Side-chain replacements in a nanobody directed at an Oscillatoriales SH3 domain protein

The target is an SH3 domain-containing protein from the cyanobacterial order Oscillatoriales, and the chain used here may be just one domain of it.

Target sequence: MPQPKIYPHIIPAILAAYTILSSAALANQPPPPDAKGRFYNIDWPTWRVVDRDPRGLNCRRGPGINHSIVTRLRLMTLLTPVTPRRLEVDKDGDPWMEVRLSNGGSCFISANTWYVMPSWEEQGRR

Starting nanobody (VHH) sequence: QVQLVESGGGLVQAGGSLRLSCVVSGSDFGILGMGWYRQAPGKQRELVAAIPGYIITNYVDSVKGRFTISKDNAKKTVYLQMNSLKPEDTADYFCNLWRPDSPAFDVWGQGTQVTVSS

The predicted pose of the binder on its target:
Amino acid sequence: MPQPKIYPHIIPAILAAYTILSSAALANQPPPPDAKGRFYNIDWPTWRVVDRDPRGLNCRRGPGINHSIVTRLRLMTLLTPVTPRRLEVDKDGDPWMEVRLSNGGSCFISANTWYVMPSWEEQGRR
Amino acid sequence: QVQLVESGGGLVQAGGSLRLSCVVSGSDFGILGMGWYRQAPGKQRELVAAIPGYIITNYVDSVKGRFTISKDNAKKTVYLQMNSLKPEDTADYFCNLWRPDSPAFDVWGQGTQVTVSS
Repeated sequence: MPQPKIYPHIIPAILAAYTILSSAALANQPPPPDAKGRFYNIDWPTWRVVDRDPRGLNCRRGPGINHSIVTRLRLMTLLTPVTPRRLEVDKDGDPWMEVRLSNGGSCFISANTWYVMPSWEEQGRR
Repeated sequence: QVQLVESGGGLVQAGGSLRLSCVVSGSDFGILGMGWYRQAPGKQRELVAAIPGYIITNYVDSVKGRFTISKDNAKKTVYLQMNSLKPEDTADYFCNLWRPDSPAFDVWGQGTQVTVSS
């Protein structure tokens, strides 16, 4: 049953993040996605899983849906891109982000607004 | 096979309104990105409006405040409400559907013509 409509706990980080005129002056703005929600710029320190699939967001061994799933990430999980934060594209040019796992490993998620959004919340607080 | 069927186009006077519909059939997929594009004669296809996330909508500047994109998940339909239409809105309007994890493999409808007369 498709029904992506619940809203209250995702919005503030992006829409309040100065999609308006103030973005030109500050440089401290999250990178914007394109019209299909793709992030071709991932230079932001912390990201949050927004995928509402109850099975979780697939995190894969490589960039692309043809790579095996390493794990699934829960809604609202904070993520840190692997450093250096280089964007990977799959064979079709779609962007993927390598993120750190708590066990010291890493995996790739689709860098898309259906799955992940920039977060103002700090990750790494002990 | 996934198919997209647009409807609701036609001839309308400047200042008028139209509501375009795009019905998705043959798909049982979960989350789908959806948008409307338009192409005027001799011009490249351009984005009009899109839903690229759960709470995000995008509009080209020329239609902001006049057009509204929405969807009805139960009917597998995306809508474009077009108000205060102008002659420069005259174009073929195309519905576009993509899977968020592979947006390069998108699907297009056949289009519906909107003609706005002065």

The site is made largely of loops. It takes in the target stretch from A35 to R38, the acidic pair D92 and D94, and the segment from N112 to M117, which carries the aromatic rings of W114 and Y115, along with target V50, R52 and I65. The starting binder meets this surface mainly through CDR2 and CDR3.

Numbering is sequential along each chain and follows no antibody scheme. All structures and outcomes here are computed rather than measured, so real binding may differ.

1. The first variant is P52F, in CDR2. The binder's proline rests against target K36 and G37, and its backbone hydrogen-bonds to target T113. The predicted consequence for complex formation is a large loss. The variant has no reliable placement on the target, so there are no new contacts to inspect. Proline is compact and restrains the backbone, and a phenylalanine probably gives up both advantages.

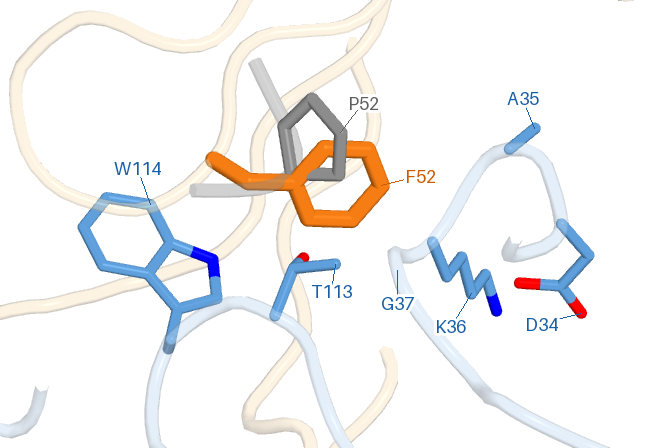
P52F, with the old side chain in gray, the new one in orange, and target residues including K36, G37 and T113 in blue. Each close-up shows one of several predicted models, with close polar atoms joined by dashes; a bond that most other predictions lack is treated as absent in the text.

2. P52T/G53E changes the same proline together with its neighbor, a glycine that lightly brushes target T113 and W114. Under this pair, the predicted affinity moves sharply downward, and no convincing binding mode emerges. Proline and glycine both have unusual backbone preferences, so replacing them may reshape CDR2, although their separate effects cannot be read from this variant.

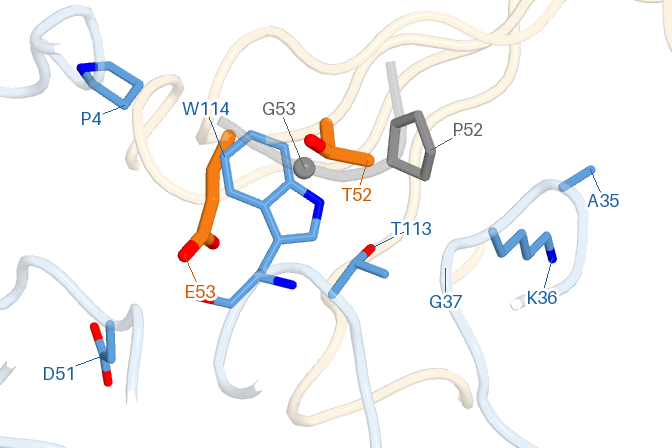
P52T/G53E, shown with target K36, G37, T113 and W114.

3. G33S/D101K alters two binder loops. G33 in CDR1 grazes target W114, while D101 in CDR3 lies against target I65 and Y115 and makes a backbone hydrogen bond to the latter. Following these replacements, the modelled complex is far less stable, and its geometry is uncertain. The charge reversal at an established contact is a plausible cause, but the added serine side chain could also be responsible.

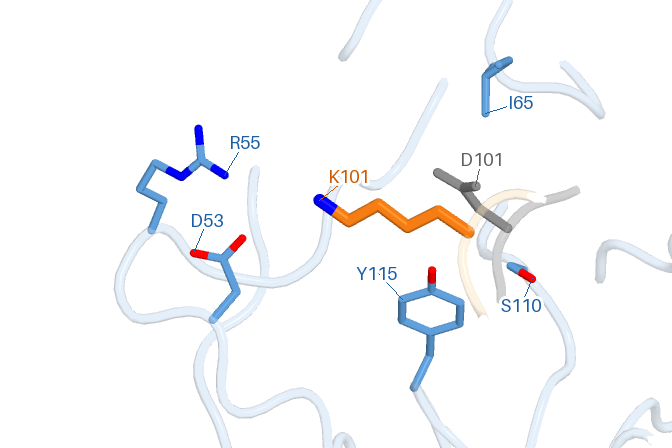
D101K, shown with target R55, I65, S110 and Y115.

4. I31Y puts an aromatic ring into CDR1, where the isoleucine only just reaches target W114. The expected result is a large loss of binding, with no dependable docking arrangement. So slight an original contact does not explain the size of the effect; the isoleucine may matter more for the shape of its own loop.

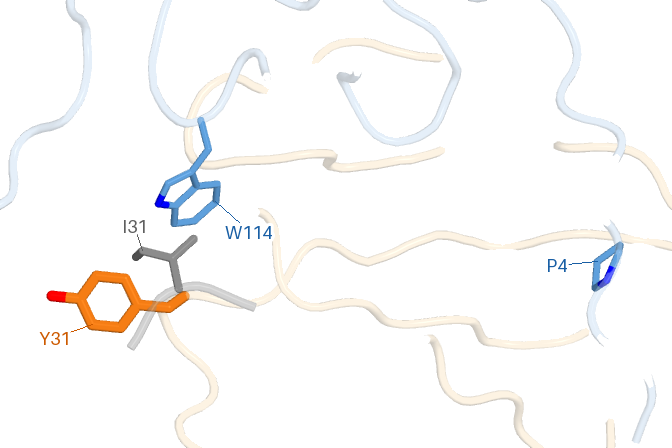
I31Y, shown with target P4 and W114.

5. G53Y/Y54T in effect moves a tyrosine one place back along CDR2. Binder G53 skims target T113 and W114, and binder Y54 lies against target D51, R52 and W114. Under this exchange, the computed affinity falls steeply. The binder's position is no longer well defined. A ring at position 53 may crowd the loop, while threonine offers less surface at 54, and either could contribute.

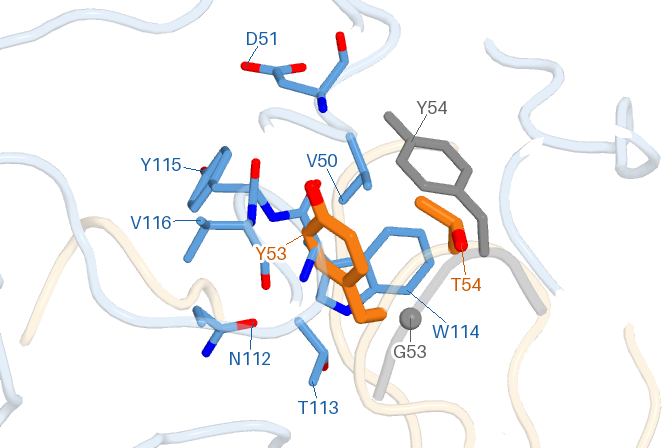
G53Y/Y54T, shown with target V50, D51, T113 and W114.

6. P52Y/N96G replaces the proline that sits on target K36 and G37, along with a CDR3 asparagine in marginal contact with the same lysine. Following the pair, the complex is predicted to be much less stable, and no trustworthy pose remains. The tyrosine resembles the phenylalanine already tried at 52 and could be enough to account for this, though a glycine may also loosen the base of CDR3.

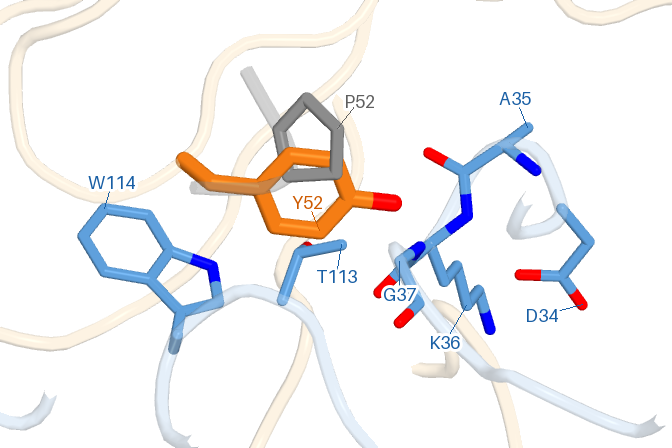
P52Y, shown with target A35, K36, G37 and T113.

7. G33W/I55M involves two lightly engaged binder residues, G33 near target W114 and I55 near target R52. The consequence for modelled complex formation is a heavy loss. The nanobody cannot be placed with confidence. Fitting a tryptophan where there was no side chain seems the harder demand, but the methionine is not tested separately.

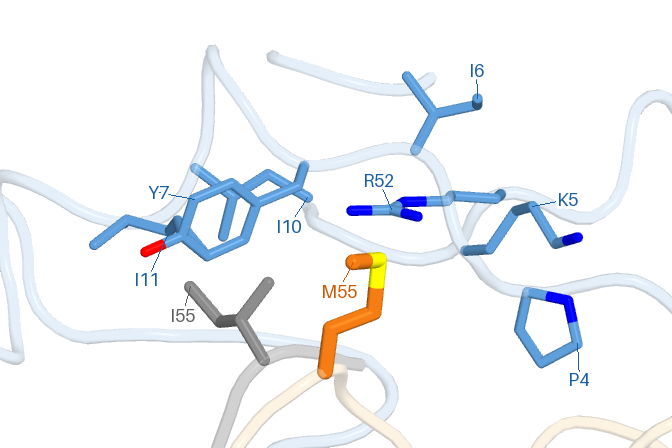
I55M, shown with target I6, Y7, I10 and R52.

8. F105G removes a CDR3 ring that leans on target D92. Under this replacement, the predicted affinity drops a long way, and the bound arrangement becomes unclear. Contact between a phenyl ring and an aspartate is seldom a strong anchor, so the likelier reading is that the phenylalanine supports the fold of CDR3 and glycine leaves it too flexible.

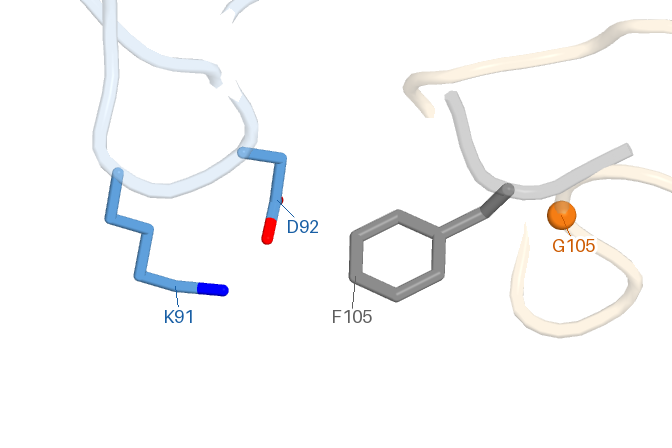
F105G, shown with target K91 and D92.

9. I31L/I55R replaces two binder isoleucines that make glancing contact with target W114 and R52, respectively. Following these changes, the computed complex is far less stable and has no settled geometry. An arginine near target R52 could bring like charges together. Leucine also branches differently from isoleucine, however, and may disturb CDR1 as tyrosine perhaps does.

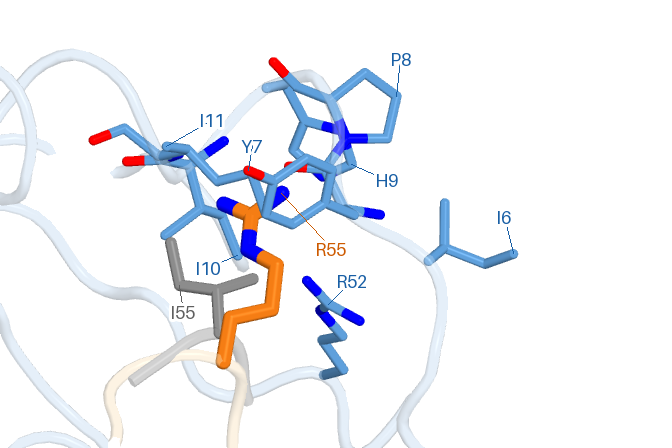
I55R, shown with target Y7, H9, I10 and R52.

10. In G30K/I51T, the CDR1 glycine being replaced has no consistent target contact, and the CDR2 isoleucine scarcely meets target W114. The predicted effect on complex formation is a large loss, with no credible pose to examine. The contacts offer little explanation. Position 51 usually packs into the body of a nanobody, so a polar residue there might weaken the support for CDR2.

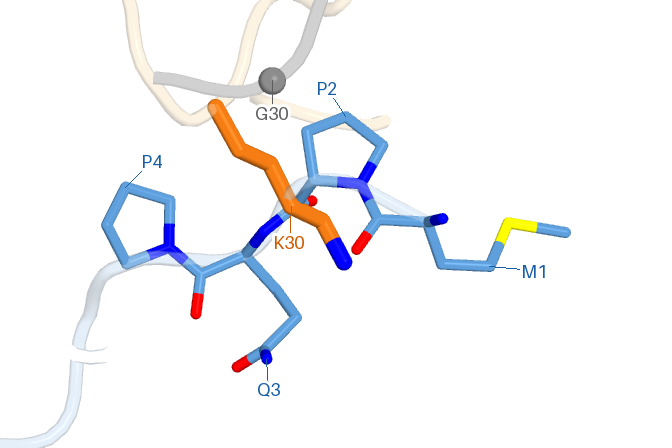
G30K, shown with target M1, P2, Q3 and P4.

11. G53W changes only the CDR2 glycine that brushes target T113 and W114. Under it, the expected affinity moves far downward, and the binder finds no definite seat. This time the effect belongs to position 53 alone. The loop probably needs either the small size of glycine or its backbone freedom, which would also fit the earlier pairs containing G53E and G53Y.

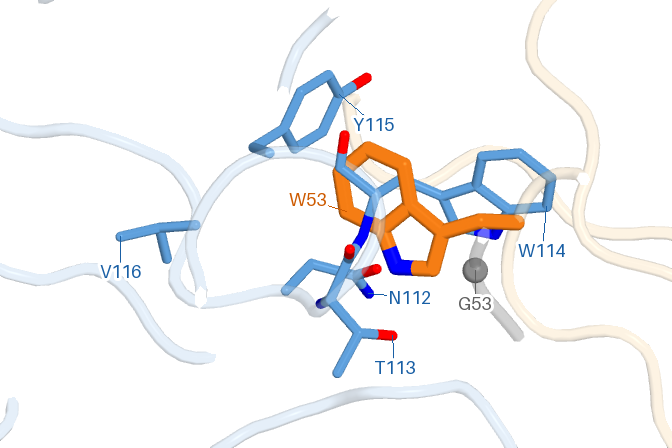
G53W, shown with target N112, T113, W114 and Y115.

12. P103S replaces a CDR3 proline that packs against target K36, R38 and D94 and makes a backbone hydrogen bond to that lysine. Following this replacement, the modelled complex is far more stable, and the variant succeeds the starting design as the running best. Binder S103 hydrogen-bonds to target D94 through both its backbone and its hydroxyl. Elsewhere, new hydrogen bonds join binder N96 to target K36, binder W98 to the backbone of that lysine, and the backbone of binder R99 to target R38. In exchange, binder D101 loses its backbone bond to target Y115, and binder A104 loses its contacts with target D92 and D94. Serine offers a carboxylate two donors that proline lacks, an amide NH and a hydroxyl, and it probably also lets the loop settle differently.

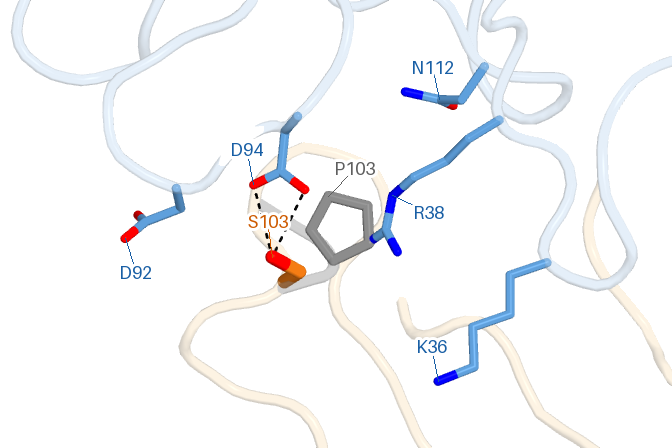
P103S, shown with target K36, R38, D92 and D94.

13. With P103S carried forward, the next variant adds G33Y/S102A. Binder G33 still grazes target W114, and binder S102 makes faint contact with target R38, I65, D92 and D94. The computed consequence is a large loss of binding, and the placement is unreliable. A ring may not fit at position 33, or the serine hydroxyl may help organize CDR3; the pair cannot distinguish these possibilities.

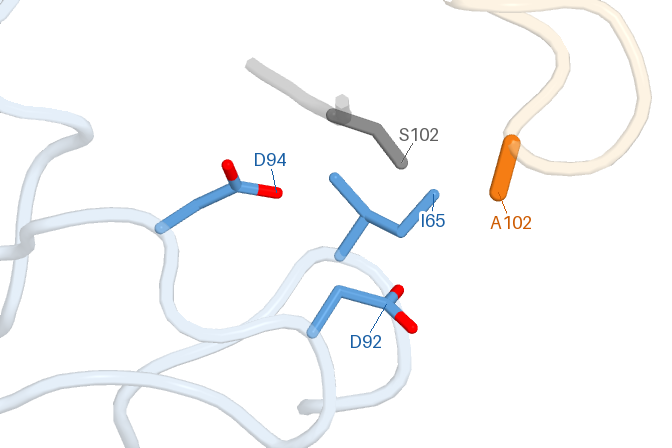
S102A, shown with target I65, D92 and D94.

14. G53R gives a long, charged side chain to the binder glycine at the edge of target T113 and W114. Under it, the predicted affinity moves far below that of the running best. Here there is a pose to read: the arginine packs against target W114, and binder S103 gains a hydrogen bond to the backbone of target D92. However, binder P52 loses its backbone hydrogen bonds to target T113 and W114, and binder Y54 no longer packs against target D51. Making room for the side chain seems to cost CDR2 its close backbone fit.

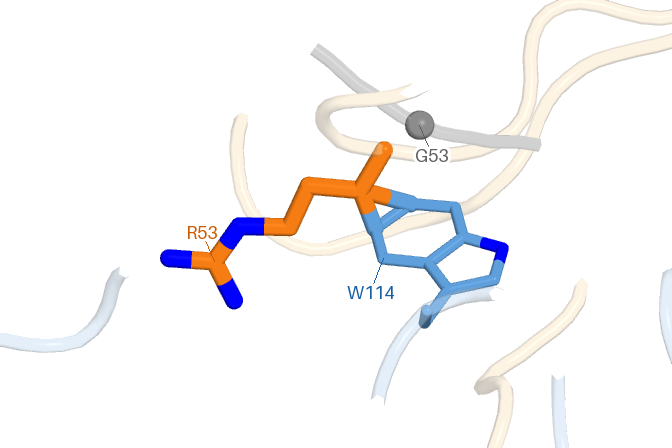
G53R, shown with target W114.

15. G33D/D106P places an acid at the binder glycine near target W114 and removes the CDR3 aspartate that forms a salt bridge with target K36. Following these replacements, the complex is expected to be much less stable, with no clear binding orientation. Proline cannot keep the salt bridge and may distort the end of CDR3. Still, every variant altering G33 has fared badly, so the loss cannot be assigned to D106P alone.

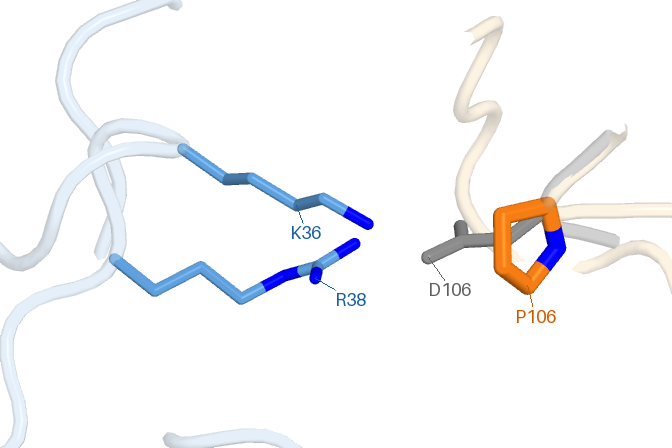
D106P, shown with target K36 and R38.

16. G30S/Y54P changes a CDR1 glycine with no steady partner and the CDR2 tyrosine that, in the running best, hydrogen-bonds to target D51 and lies against target D51, R52 and W114. The predicted consequence for complex formation is a gain, and both replacements join P103S in the new running best. Binder S30 just reaches target W114, while binder P54 packs against target V50, R52 and W114. Binder I55 now rests on target V50 and M117, taking over the methionine contact from binder I56. The bond from binder P52 to target W114 becomes a backbone-to-backbone one, and binder P100 loses a backbone bond to target R38. Proline may hold CDR2 in a shape that suits this nonpolar patch, although the serine's share of the gain is unknown.

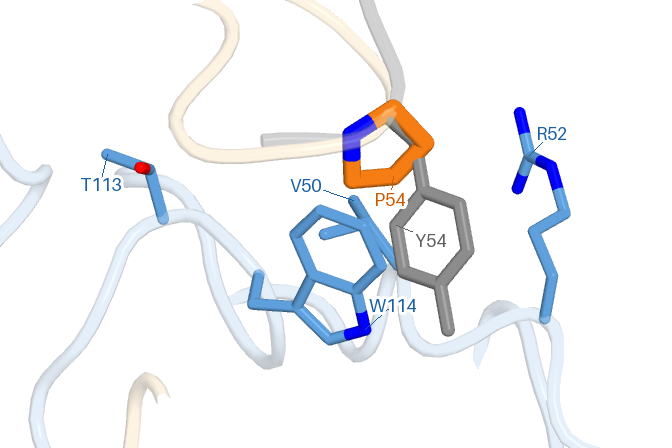
Y54P, shown with target V50, R52, T113 and W114.

17. P52E is made in this new background, where the binder's proline sits against target K36 and its backbone hydrogen-bonds to target T113 and W114. Under the replacement, the modelled affinity moves sharply downward, and no secure pose is found. A glutamate might in principle pair with the lysine, but any such attraction apparently fails to make up for the proline's shape and rigidity.

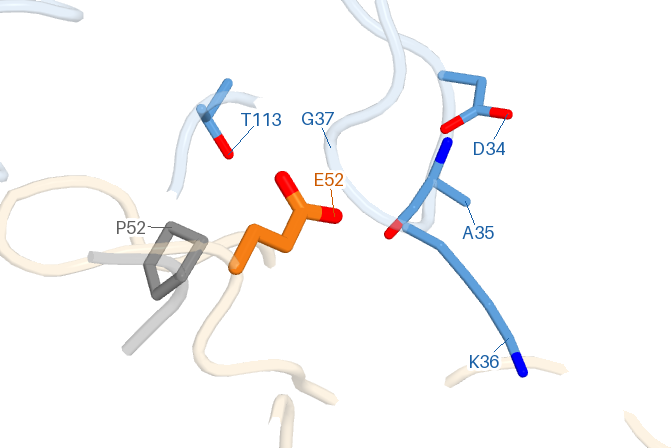
P52E, shown with target D34, K36, G37 and T113.

18. P52I puts a branched hydrocarbon in place of the same proline, with its contacts to target K36, T113 and W114. Following it, the predicted complex is far less stable than the running best, and its arrangement is in doubt. Aromatic, acidic and aliphatic residues have each lost here as single replacements, which suggests that the position depends on proline's particular geometry more than on hydrophobicity.

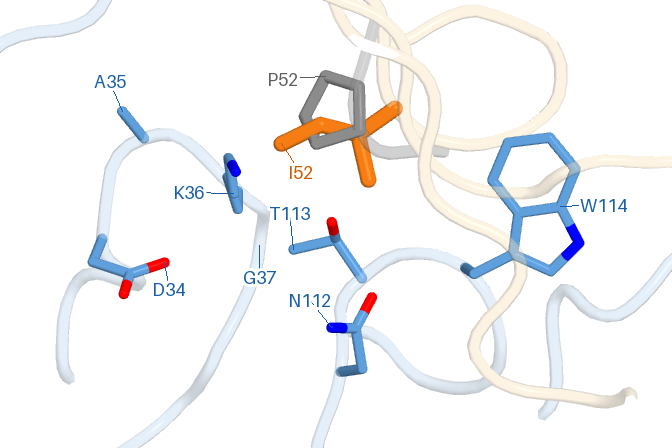
P52I, shown with target K36, G37, T113 and W114.

The best design overall is G30S/Y54P/P103S. Its interface is modelled with confidence, and it is predicted to bind far better than the starting nanobody.

Final sequence: QVQLVESGGGLVQAGGSLRLSCVVSGSDFSILGMGWYRQAPGKQRELVAAIPGPIITNYVDSVKGRFTISKDNAKKTVYLQMNSLKPEDTADYFCNLWRPDSSAFDVWGQGTQVTVSS

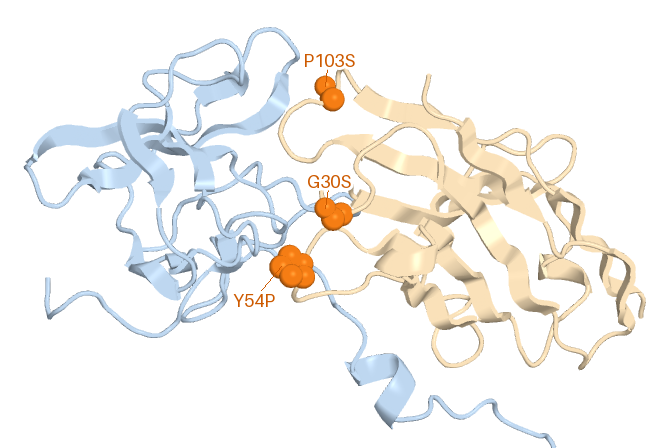
The whole final complex, with the target in pale blue, the binder in pale orange and the side chains of G30S/Y54P/P103S as orange spheres.

The predictions favor a binder whose CDR2 brings its backbone close to target T113 and W114. That means proline at 52 and glycine at 53, followed by nonpolar side chains: P54 and I55 cover target V50, R52, W114 and M117 between them, and I56 rests on target T113. The evidence for binder P54 comes only in combination with S30.

In CDR3, they favor polar partners for the target's charges. The clearest is a small hydrogen-bond donor, serine, at 103 facing target D94. Target K36 is held by a salt bridge from binder D106, a hydrogen bond from binder N96 and the rings of binder W98 and framework Y37. Binder P100 and D101 cover the surface around target Y115, while binder L47 and N58 meet target A35.

The changes to avoid, on these predictions, are replacing binder P52, putting a large side chain at 53 or a tyrosine at 31, and stripping the ring from F105. Binder G33, D101 and D106 are also best kept, with the caution that they are changed only in pairs. Added bulk near target W114 is generally disfavored, and the modelled gains appear to come from loop shape and well-placed hydrogen bonds.